The target is a nuclear transport factor 2 family protein from Comamonadaceae.

Target sequence: MSAVVQRYVAALNASDLEGIVALYAADATVEDPVGSEPKRGLETIRAFYAKALQLPLRVELQGEVRAVANEAAFAFTVSFEHQGRRTTIAPIDHFRFDAEGKIVSMRALFGPQNMHEL

Starting nanobody, numbered sequentially along its chain: DVQLVESGGGLVQPGGSLRLSCAASGFTFSSYVMGWFRQAPGKEREFIGSIWWSGSGAYYAVSEKGRFTISRDNSKNTLYLQMNSLRPEDTAVYYCAASKDPLLPAGPDYWGQGTLVTVSS

This is the structural model for those sequences.
């Protein structure tokens, strides 16, 4: 489970869309952030990450990955630049895994107070 | 049919205030992040700020520094921009935008037609 988190972070930093999608189960859901309409299935998840990767991302894990049973949670930062403005988001993500070690559910916990422009 | 229709633009003197509205239709307003952009003559469209679906929190571009306030009324499907202490540099076409996700600054799903604000002495 922690290895999947490390691969997720690495793929984001590398703009490796296929590397991200490969971590997900075929019927997985992504709720990013929690409260938004869930993205369901690999086609919708691919489109979501393709949009997120339109700009190079800098992703840094913050502290330990919490992993127990079939679930993991981790804090991290994501930074990107757009039109000369730098935005940093500081979410906590939660993964649930299936028996094959694929992500079946991803939920990103953050609100406007966790977004900053520098 | 998704429609975002801005209103409230016009001519205002420096130091003045103006309130813009954006009437939305054709989608579930309360499930979208809403935002404001502007485009000054000869410049790229720039992000002003966004407000998330509950209306309890807004995110602003640093350059606004408390002069602008974004609000929304989900019962009226309407987004607002209150602009205070207006300067000639605020002259622009102001656009309403909507997105399913908080990445609205990088790419909204829908755009309005814009409303012109002119700040001139």
């Amino acid at each position: 489970m922690s290895a999947v988190v490390q691969r997720y972070v690495a793929a984001l930093n590398a703009s490796d869309l296929e590397g991200i999608v490969a971590l997900y189960a075929a019927d997985a859901t992504v709720e990013d952030p929690v409260g938004s309409e869930p993205k369901r299935g690999l086609e919708t998840i691919r489109a979501f990450y393709a949009k997120a990767l339109q700009l190079p991302l800098r992703v840094e894990l913050q502290g330990e990955v919490r992993a127990v049973a079939n679930e993991a949670a981790f804090a991290f930062t994501v930074s990107f630049e757009h039109q000369g403005r730098r935005t940093t988001i500081a979410p906590i993500d939660h993964f649930r895994f299936d028996a094959e070690g694929k992500i079946v559910s991803m939920r990103a916990l953050f609100g406007p107070q966790n977004m900053h422009e520098l | 049919d998704v429609q975002l229709v801005e209103s409230g633009g016009g001519l205002v003197q420096p130091g003045g205030s103006l309130r813009l509205s954006c009437a939305a239709s054709g989608f579930t307003f309360s499930s979208y992040v809403m935002g404001w952009f502007r485009q000054a003559p000869g410049k790229e469209r720039e992000f002003i700020g966004s407000i998330w679906w509950s209306g309890s929190g807004a995110y602003y571009a640093v350059s606004e520094k408390g002069r602008f306030t974004i609000s929304r009324d989900n019962s009226k499907n309407t987004l607002y921009l209150q602009m205070n202490s207006l300067r000639p540099e605020d002259t622009a076409v102001y656009y309403c935008a909507a997105s399913k996700d908080p990445l609205l600054p990088a790419g909204p799903d829908y755009w309005g037609q814009g409303t012109l604000v002119t700040v001139s002495s």

All structures and binding effects here come from computation, not measurement.

## Variant 1: W52L

Q: The binder's W52, in CDR2, rests against target residues P33, F110, G111, P112 and M115. What does W52L do?

A: It is computed to be unfavorable, so the starting design remains the incumbent, the best design so far. The variant cannot be placed reliably on the target. Leucine is hydrophobic, but probably too small to cover the broad, mostly nonpolar patch under the tryptophan.

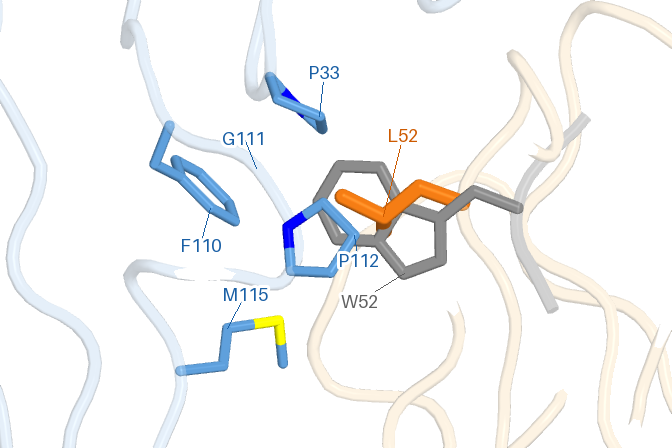
W52L beside target P33, F110, G111, P112 and M115, with the old side chain in gray, the new one in orange and target residues in blue. Each close-up shows one of several predicted models, with close polar atoms joined by dashes; the discussion ignores those that don't recur across predictions.

## Variant 2: P102N

Q: In CDR3, the binder's P102 lies against target P33 and F110. How does P102N fare?

A: This variant ranks lower and is set aside. Its binding geometry is uncertain, but a polar amide is likely a poor partner for these nonpolar rings.

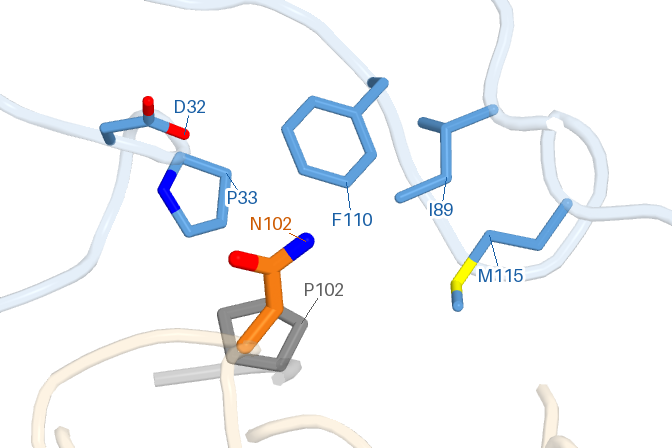
P102N with target D32, P33, I89, F110 and M115.

## Variant 3: S99Q

Q: The binder's S99, in CDR3, only grazes target K51. What follows from the longer side chain of S99Q?

A: The ranking hardly moves, and serine stays. Q99 finds no lasting partner. Elsewhere, binder K100 gains a salt bridge to target E37, and binder L103 meets target I89 and F110. However, the binder loses Y59's hydrogen bond to target T87, D101's salt bridge to target K51 and P102's contact with target F110. These shifts may roughly cancel.

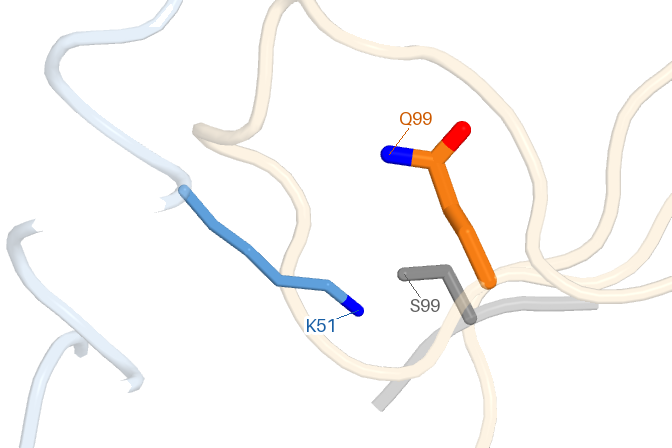
S99Q beside target K51.

## Variant 4: W52I

Q: W52I puts a beta-branched side chain where the binder's tryptophan covers target P33, F110, G111, P112 and M115. What is the effect?

A: The mutation is predicted to weaken binding and is not kept. No dependable pose emerges. Like leucine, isoleucine presumably cannot replace the wide, flat face of the indole ring.

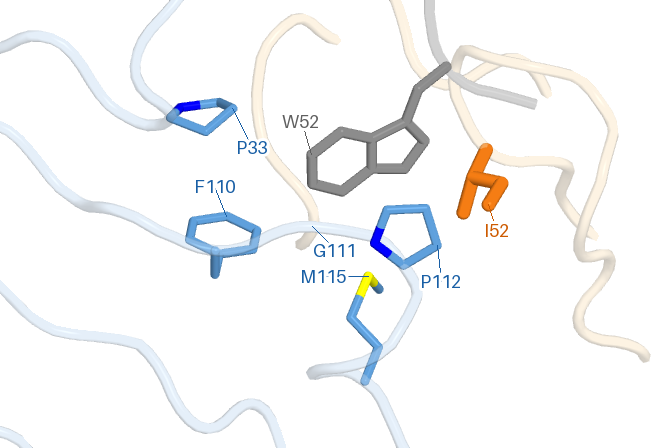
W52I with target P33, F110, G111, P112 and M115.

## Variant 5: W52V

Q: How does W52V compare with the binder's tryptophan on that same target patch, around P33 and F110?

A: Valine ranks lower, leaving the incumbent in place. The model yields no trustworthy contacts, though the result fits the idea that hydrophobicity without enough surface is insufficient here.

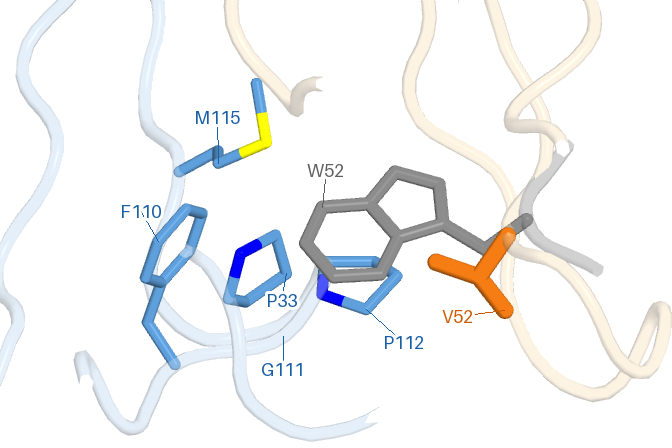
W52V with target P33, F110, G111, P112 and M115.

## Variant 6: A106D

Q: The binder's A106, in CDR3, brushes target Q54 and H82. What happens when A106D adds a negative charge?

A: The computed effect is about neutral, and the mutation is dropped. D106 makes only glancing contact with target Q54, so the carboxylate seems to add little. The binder also loses R45's backbone hydrogen bond to target Q83, D101's salt bridge to target K51 and P102's contact with target F110. The contacts do not explain why these losses are tolerated.

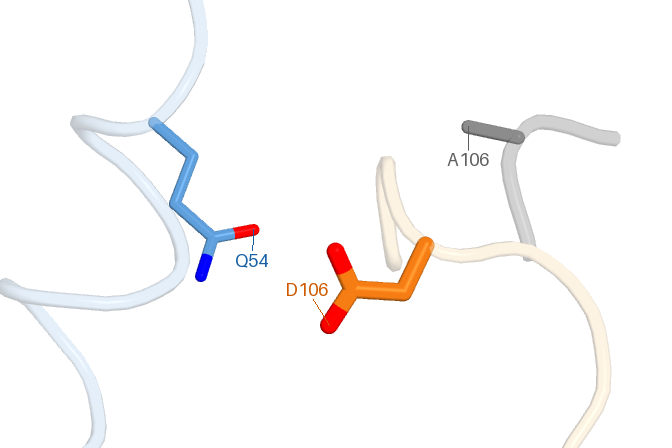
A106D near target Q54, with the old binder laid onto the new pose.

## Variant 7: D101R

Q: The binder's D101, in CDR3, forms a salt bridge with target K51. What comes of reversing its charge with D101R?

A: Predicted binding weakens, so aspartate is retained. The variant has no well-defined placement. Arginine would set a bulky positive group beside the target's lysine, and repulsion or crowding may matter more than the missing bridge, which S99Q and A106D lose without ranking lower.

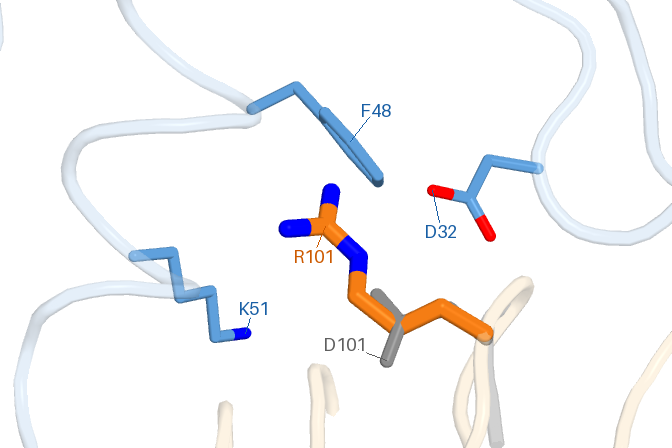
D101R with target D32, F48 and K51.

## Variant 8: W52K

Q: W52K swaps the binder's ring over target P33, F110, G111, P112 and M115 for a flexible, charged chain. Where does it rank?

A: It ranks far lower, and the incumbent stands. No reliable complex is modelled. Lysine probably pays twice, giving up the aromatic surface and bringing a charge to a patch with little to stabilize it.

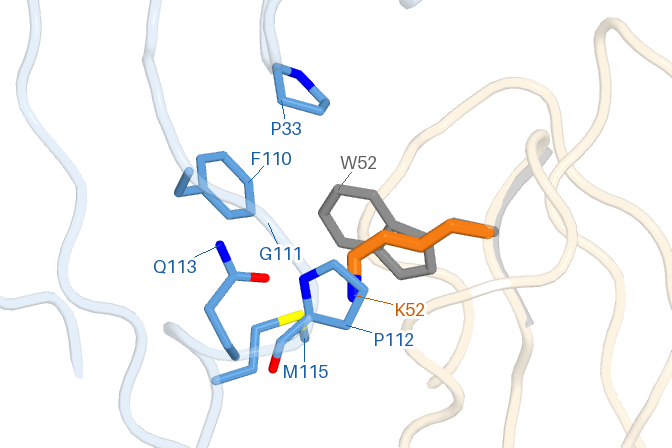
W52K laid onto the earlier design's pose, with target P33, F110, G111, P112, Q113 and M115.

## Variant 9: P102I

Q: The binder's P102 touches target P33 and F110. What does the larger, nonpolar side chain of P102I do?

A: It ranks about level with the incumbent and is not adopted. I102 keeps both contacts, while binder L103 gains contact with target F48 and K51. The site appears to tolerate another nonpolar residue, although the added contacts bring no clear benefit.

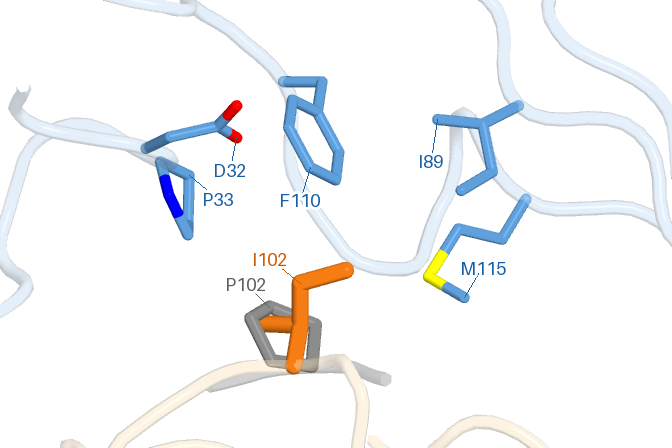
P102I with target D32, P33, I89, F110 and M115.

## Variant 10: W53S

Q: The binder's W53, in CDR2, lies along target P33, G35 and S36. What is the outcome of W53S?

A: The change is computed to be unfavorable, and tryptophan stays. The resulting pose is too uncertain to interpret. A flat ring can lie close to a loop with such small side chains, and serine likely leaves that surface uncovered.

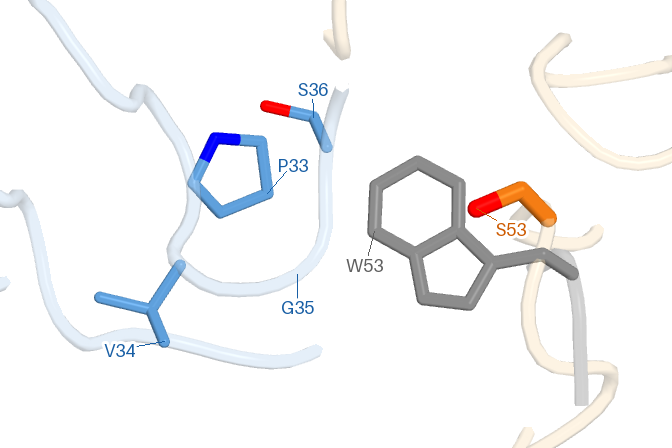
W53S with target P33, V34, G35 and S36.

## Variant 11: G107F

Q: The binder's G107, in CDR3, makes a backbone hydrogen bond to target K51. How does adding a ring with G107F turn out?

A: G107F is predicted to strengthen binding and becomes the incumbent. In place of the hydrogen bond, F107 settles against target K51, Q54 and L55. Binder K100 also gains a salt bridge to target E37, and binder A106 sits against target H82. The gain may come from the ring covering nonpolar surface, from these neighboring adjustments, or both.

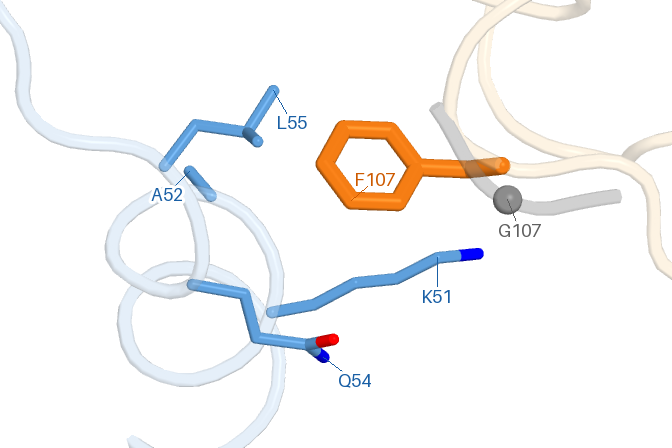
G107F with target K51, A52, Q54 and L55.

## Variant 12: A106V

Q: With F107 in place, the binder's A106 contacts target H82. What does A106V do?

A: It ranks higher and is carried forward. V106 reaches target L55 and F80 as well as H82. Meanwhile, binder F107 loses contact with target Q54 and L55, and binder D109 loses its salt bridge to target K51. Valine seems to fill a hydrophobic niche that neither alanine nor aspartate exploits, outweighing those losses.

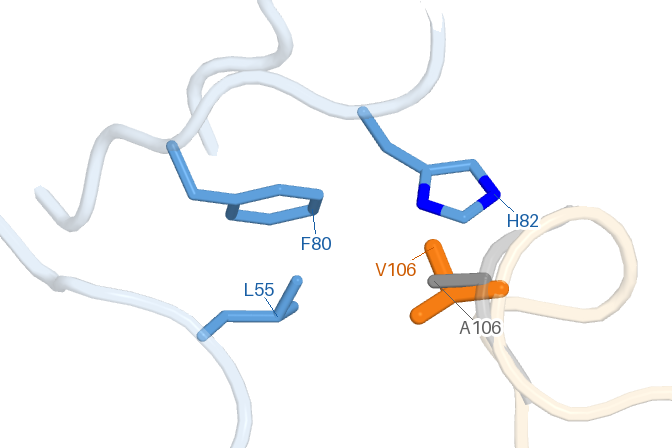
A106V with target L55, F80 and H82.

## Variant 13: P102V

Q: In this incumbent, the binder's P102 touches only target P33. How does P102V fare?

A: The mutation is computed to be favorable and joins the incumbent. V102 contacts both P33 and F110 of the target, and reaching the phenylalanine plausibly explains the gain. Isoleucine's neutral result comes from a design in which proline already touches both, so it does not show that valine beats isoleucine.

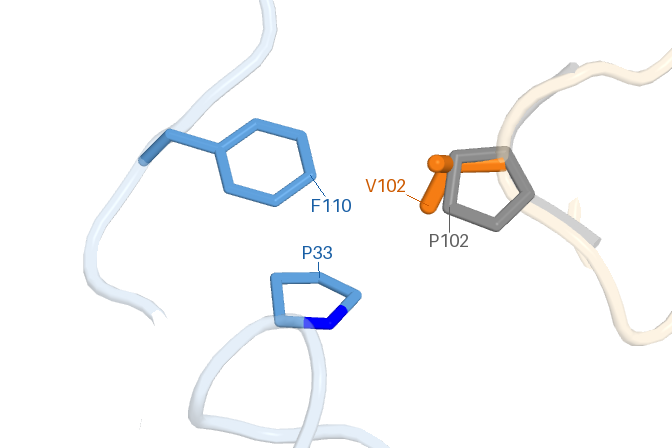
P102V with target P33 and F110.

## Variant 14: G57A

Q: The binder's G57, in CDR2, makes faint contact with target P112. What difference does the methyl group of G57A make?

A: Predicted binding is essentially unchanged, so glycine remains. A57 does sit against target P112, but the added surface is perhaps too small to matter.

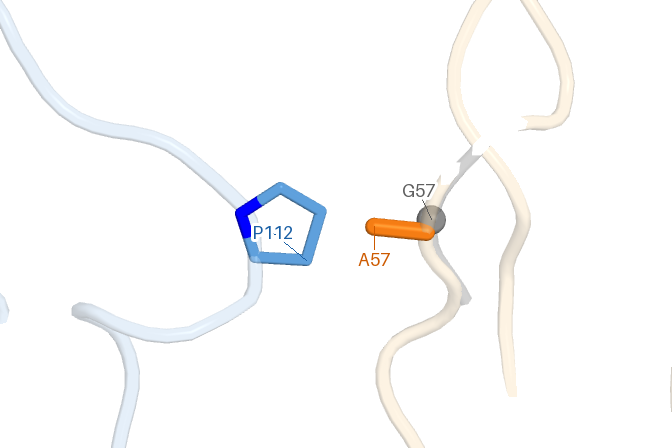
G57A beside target P112.

## Variant 15: P105Q

Q: The binder's P105, in CDR3, has a backbone hydrogen bond to target H82. What is the effect of P105Q?

A: The variant ranks higher and takes over as incumbent. Q105 keeps that bond, and the binder's framework residue V62 regains a backbone hydrogen bond to target E117, also present in the starting design. No new side-chain contact explains the result. Removing proline's constraint may let the binder seat itself better.

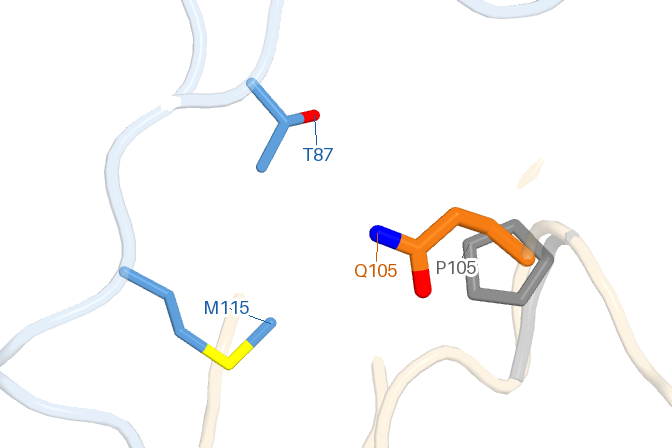
P105Q with target T87 and M115.

## Variant 16: V102P

Q: The binder's V102 rests on target P33 and F110. With Q105 now in the loop, what happens when V102P restores proline?

A: The reversal is predicted to weaken binding, so valine is kept. P102 holds on to target P33 but loses F110, supporting the inference that this position should reach both.

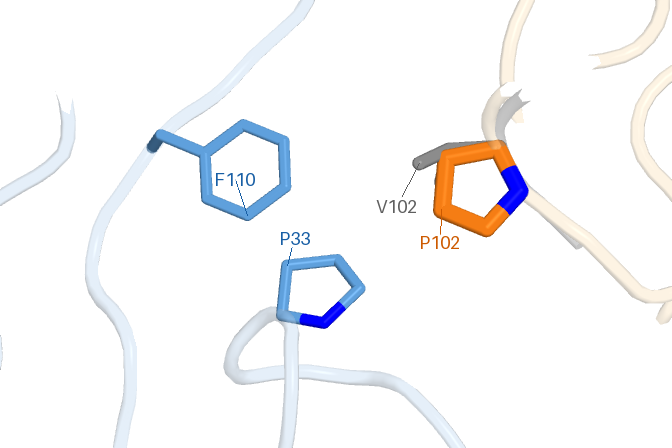
V102P with target P33 and F110.

## Variant 17: Y59D

Q: The binder's Y59, in CDR2, leans on target M115 and H116. How does Y59D compare?

A: It ranks lower and is discarded. D59 has no persistent contact with the target. Binder Q105 loses its backbone hydrogen bond to target H82, although binder D101 gains packing against target K51. A short, charged side chain probably cannot replace the ring on this strand.

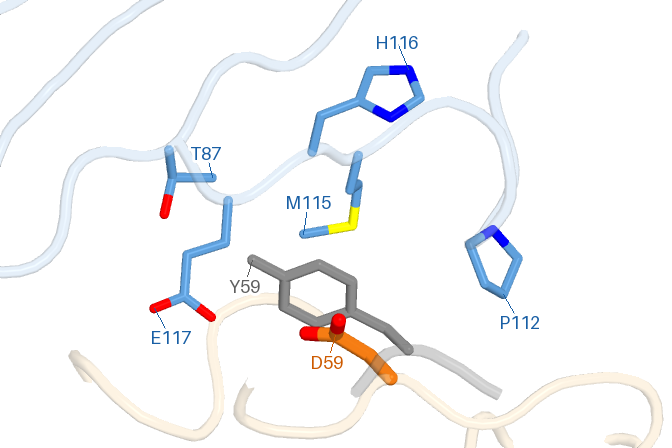
Y59D with target T87, P112, M115, H116 and E117.

## The final design

The best design overall is variant 15, carrying P102V/P105Q/A106V/G107F. It ranks far higher than the start, and its interface is predicted with confidence.

Final sequence: DVQLVESGGGLVQPGGSLRLSCAASGFTFSSYVMGWFRQAPGKEREFIGSIWWSGSGAYYAVSEKGRFTISRDNSKNTLYLQMNSLRPEDTAVYYCAASKDVLLQVFPDYWGQGTLVTVSS

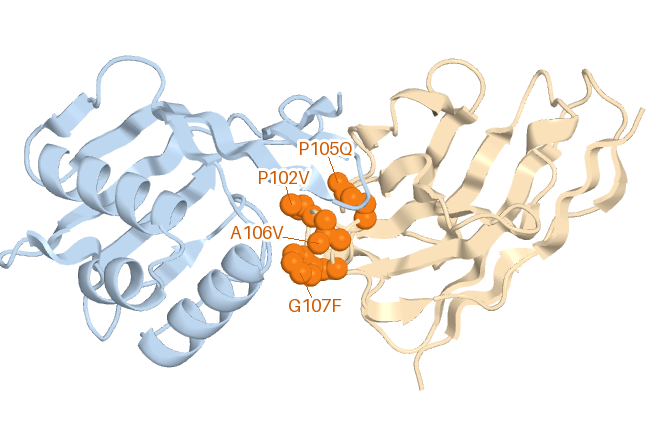
The whole final complex, with the target in pale blue, the binder in pale orange and side chains that differ from the start as orange spheres.

## What this target wants

The predictions favor large aromatic side chains in the binder's CDR2: W52 over the target patch of P33, F110, G111, P112 and M115, W53 along target P33, G35 and S36, and Y59 against target M115 and H116.

In CDR3, they favor nonpolar side chains that reach the target: V102 against target P33 and F110, V106 against target L55 and H82, and F107 alongside target K51. Glutamine is preferred to proline at binder position 105, where the contact is a backbone hydrogen bond. The modelled interface also pairs binder K100 with target E37 and binder D101 with target K51.

The predictions argue against aliphatic replacements for binder W52, and especially against lysine there. They also disfavor small polar or charged residues at binder positions 53 and 59, arginine at 101, and asparagine at 102, as well as proline at 102 once the other CDR3 mutations are in place.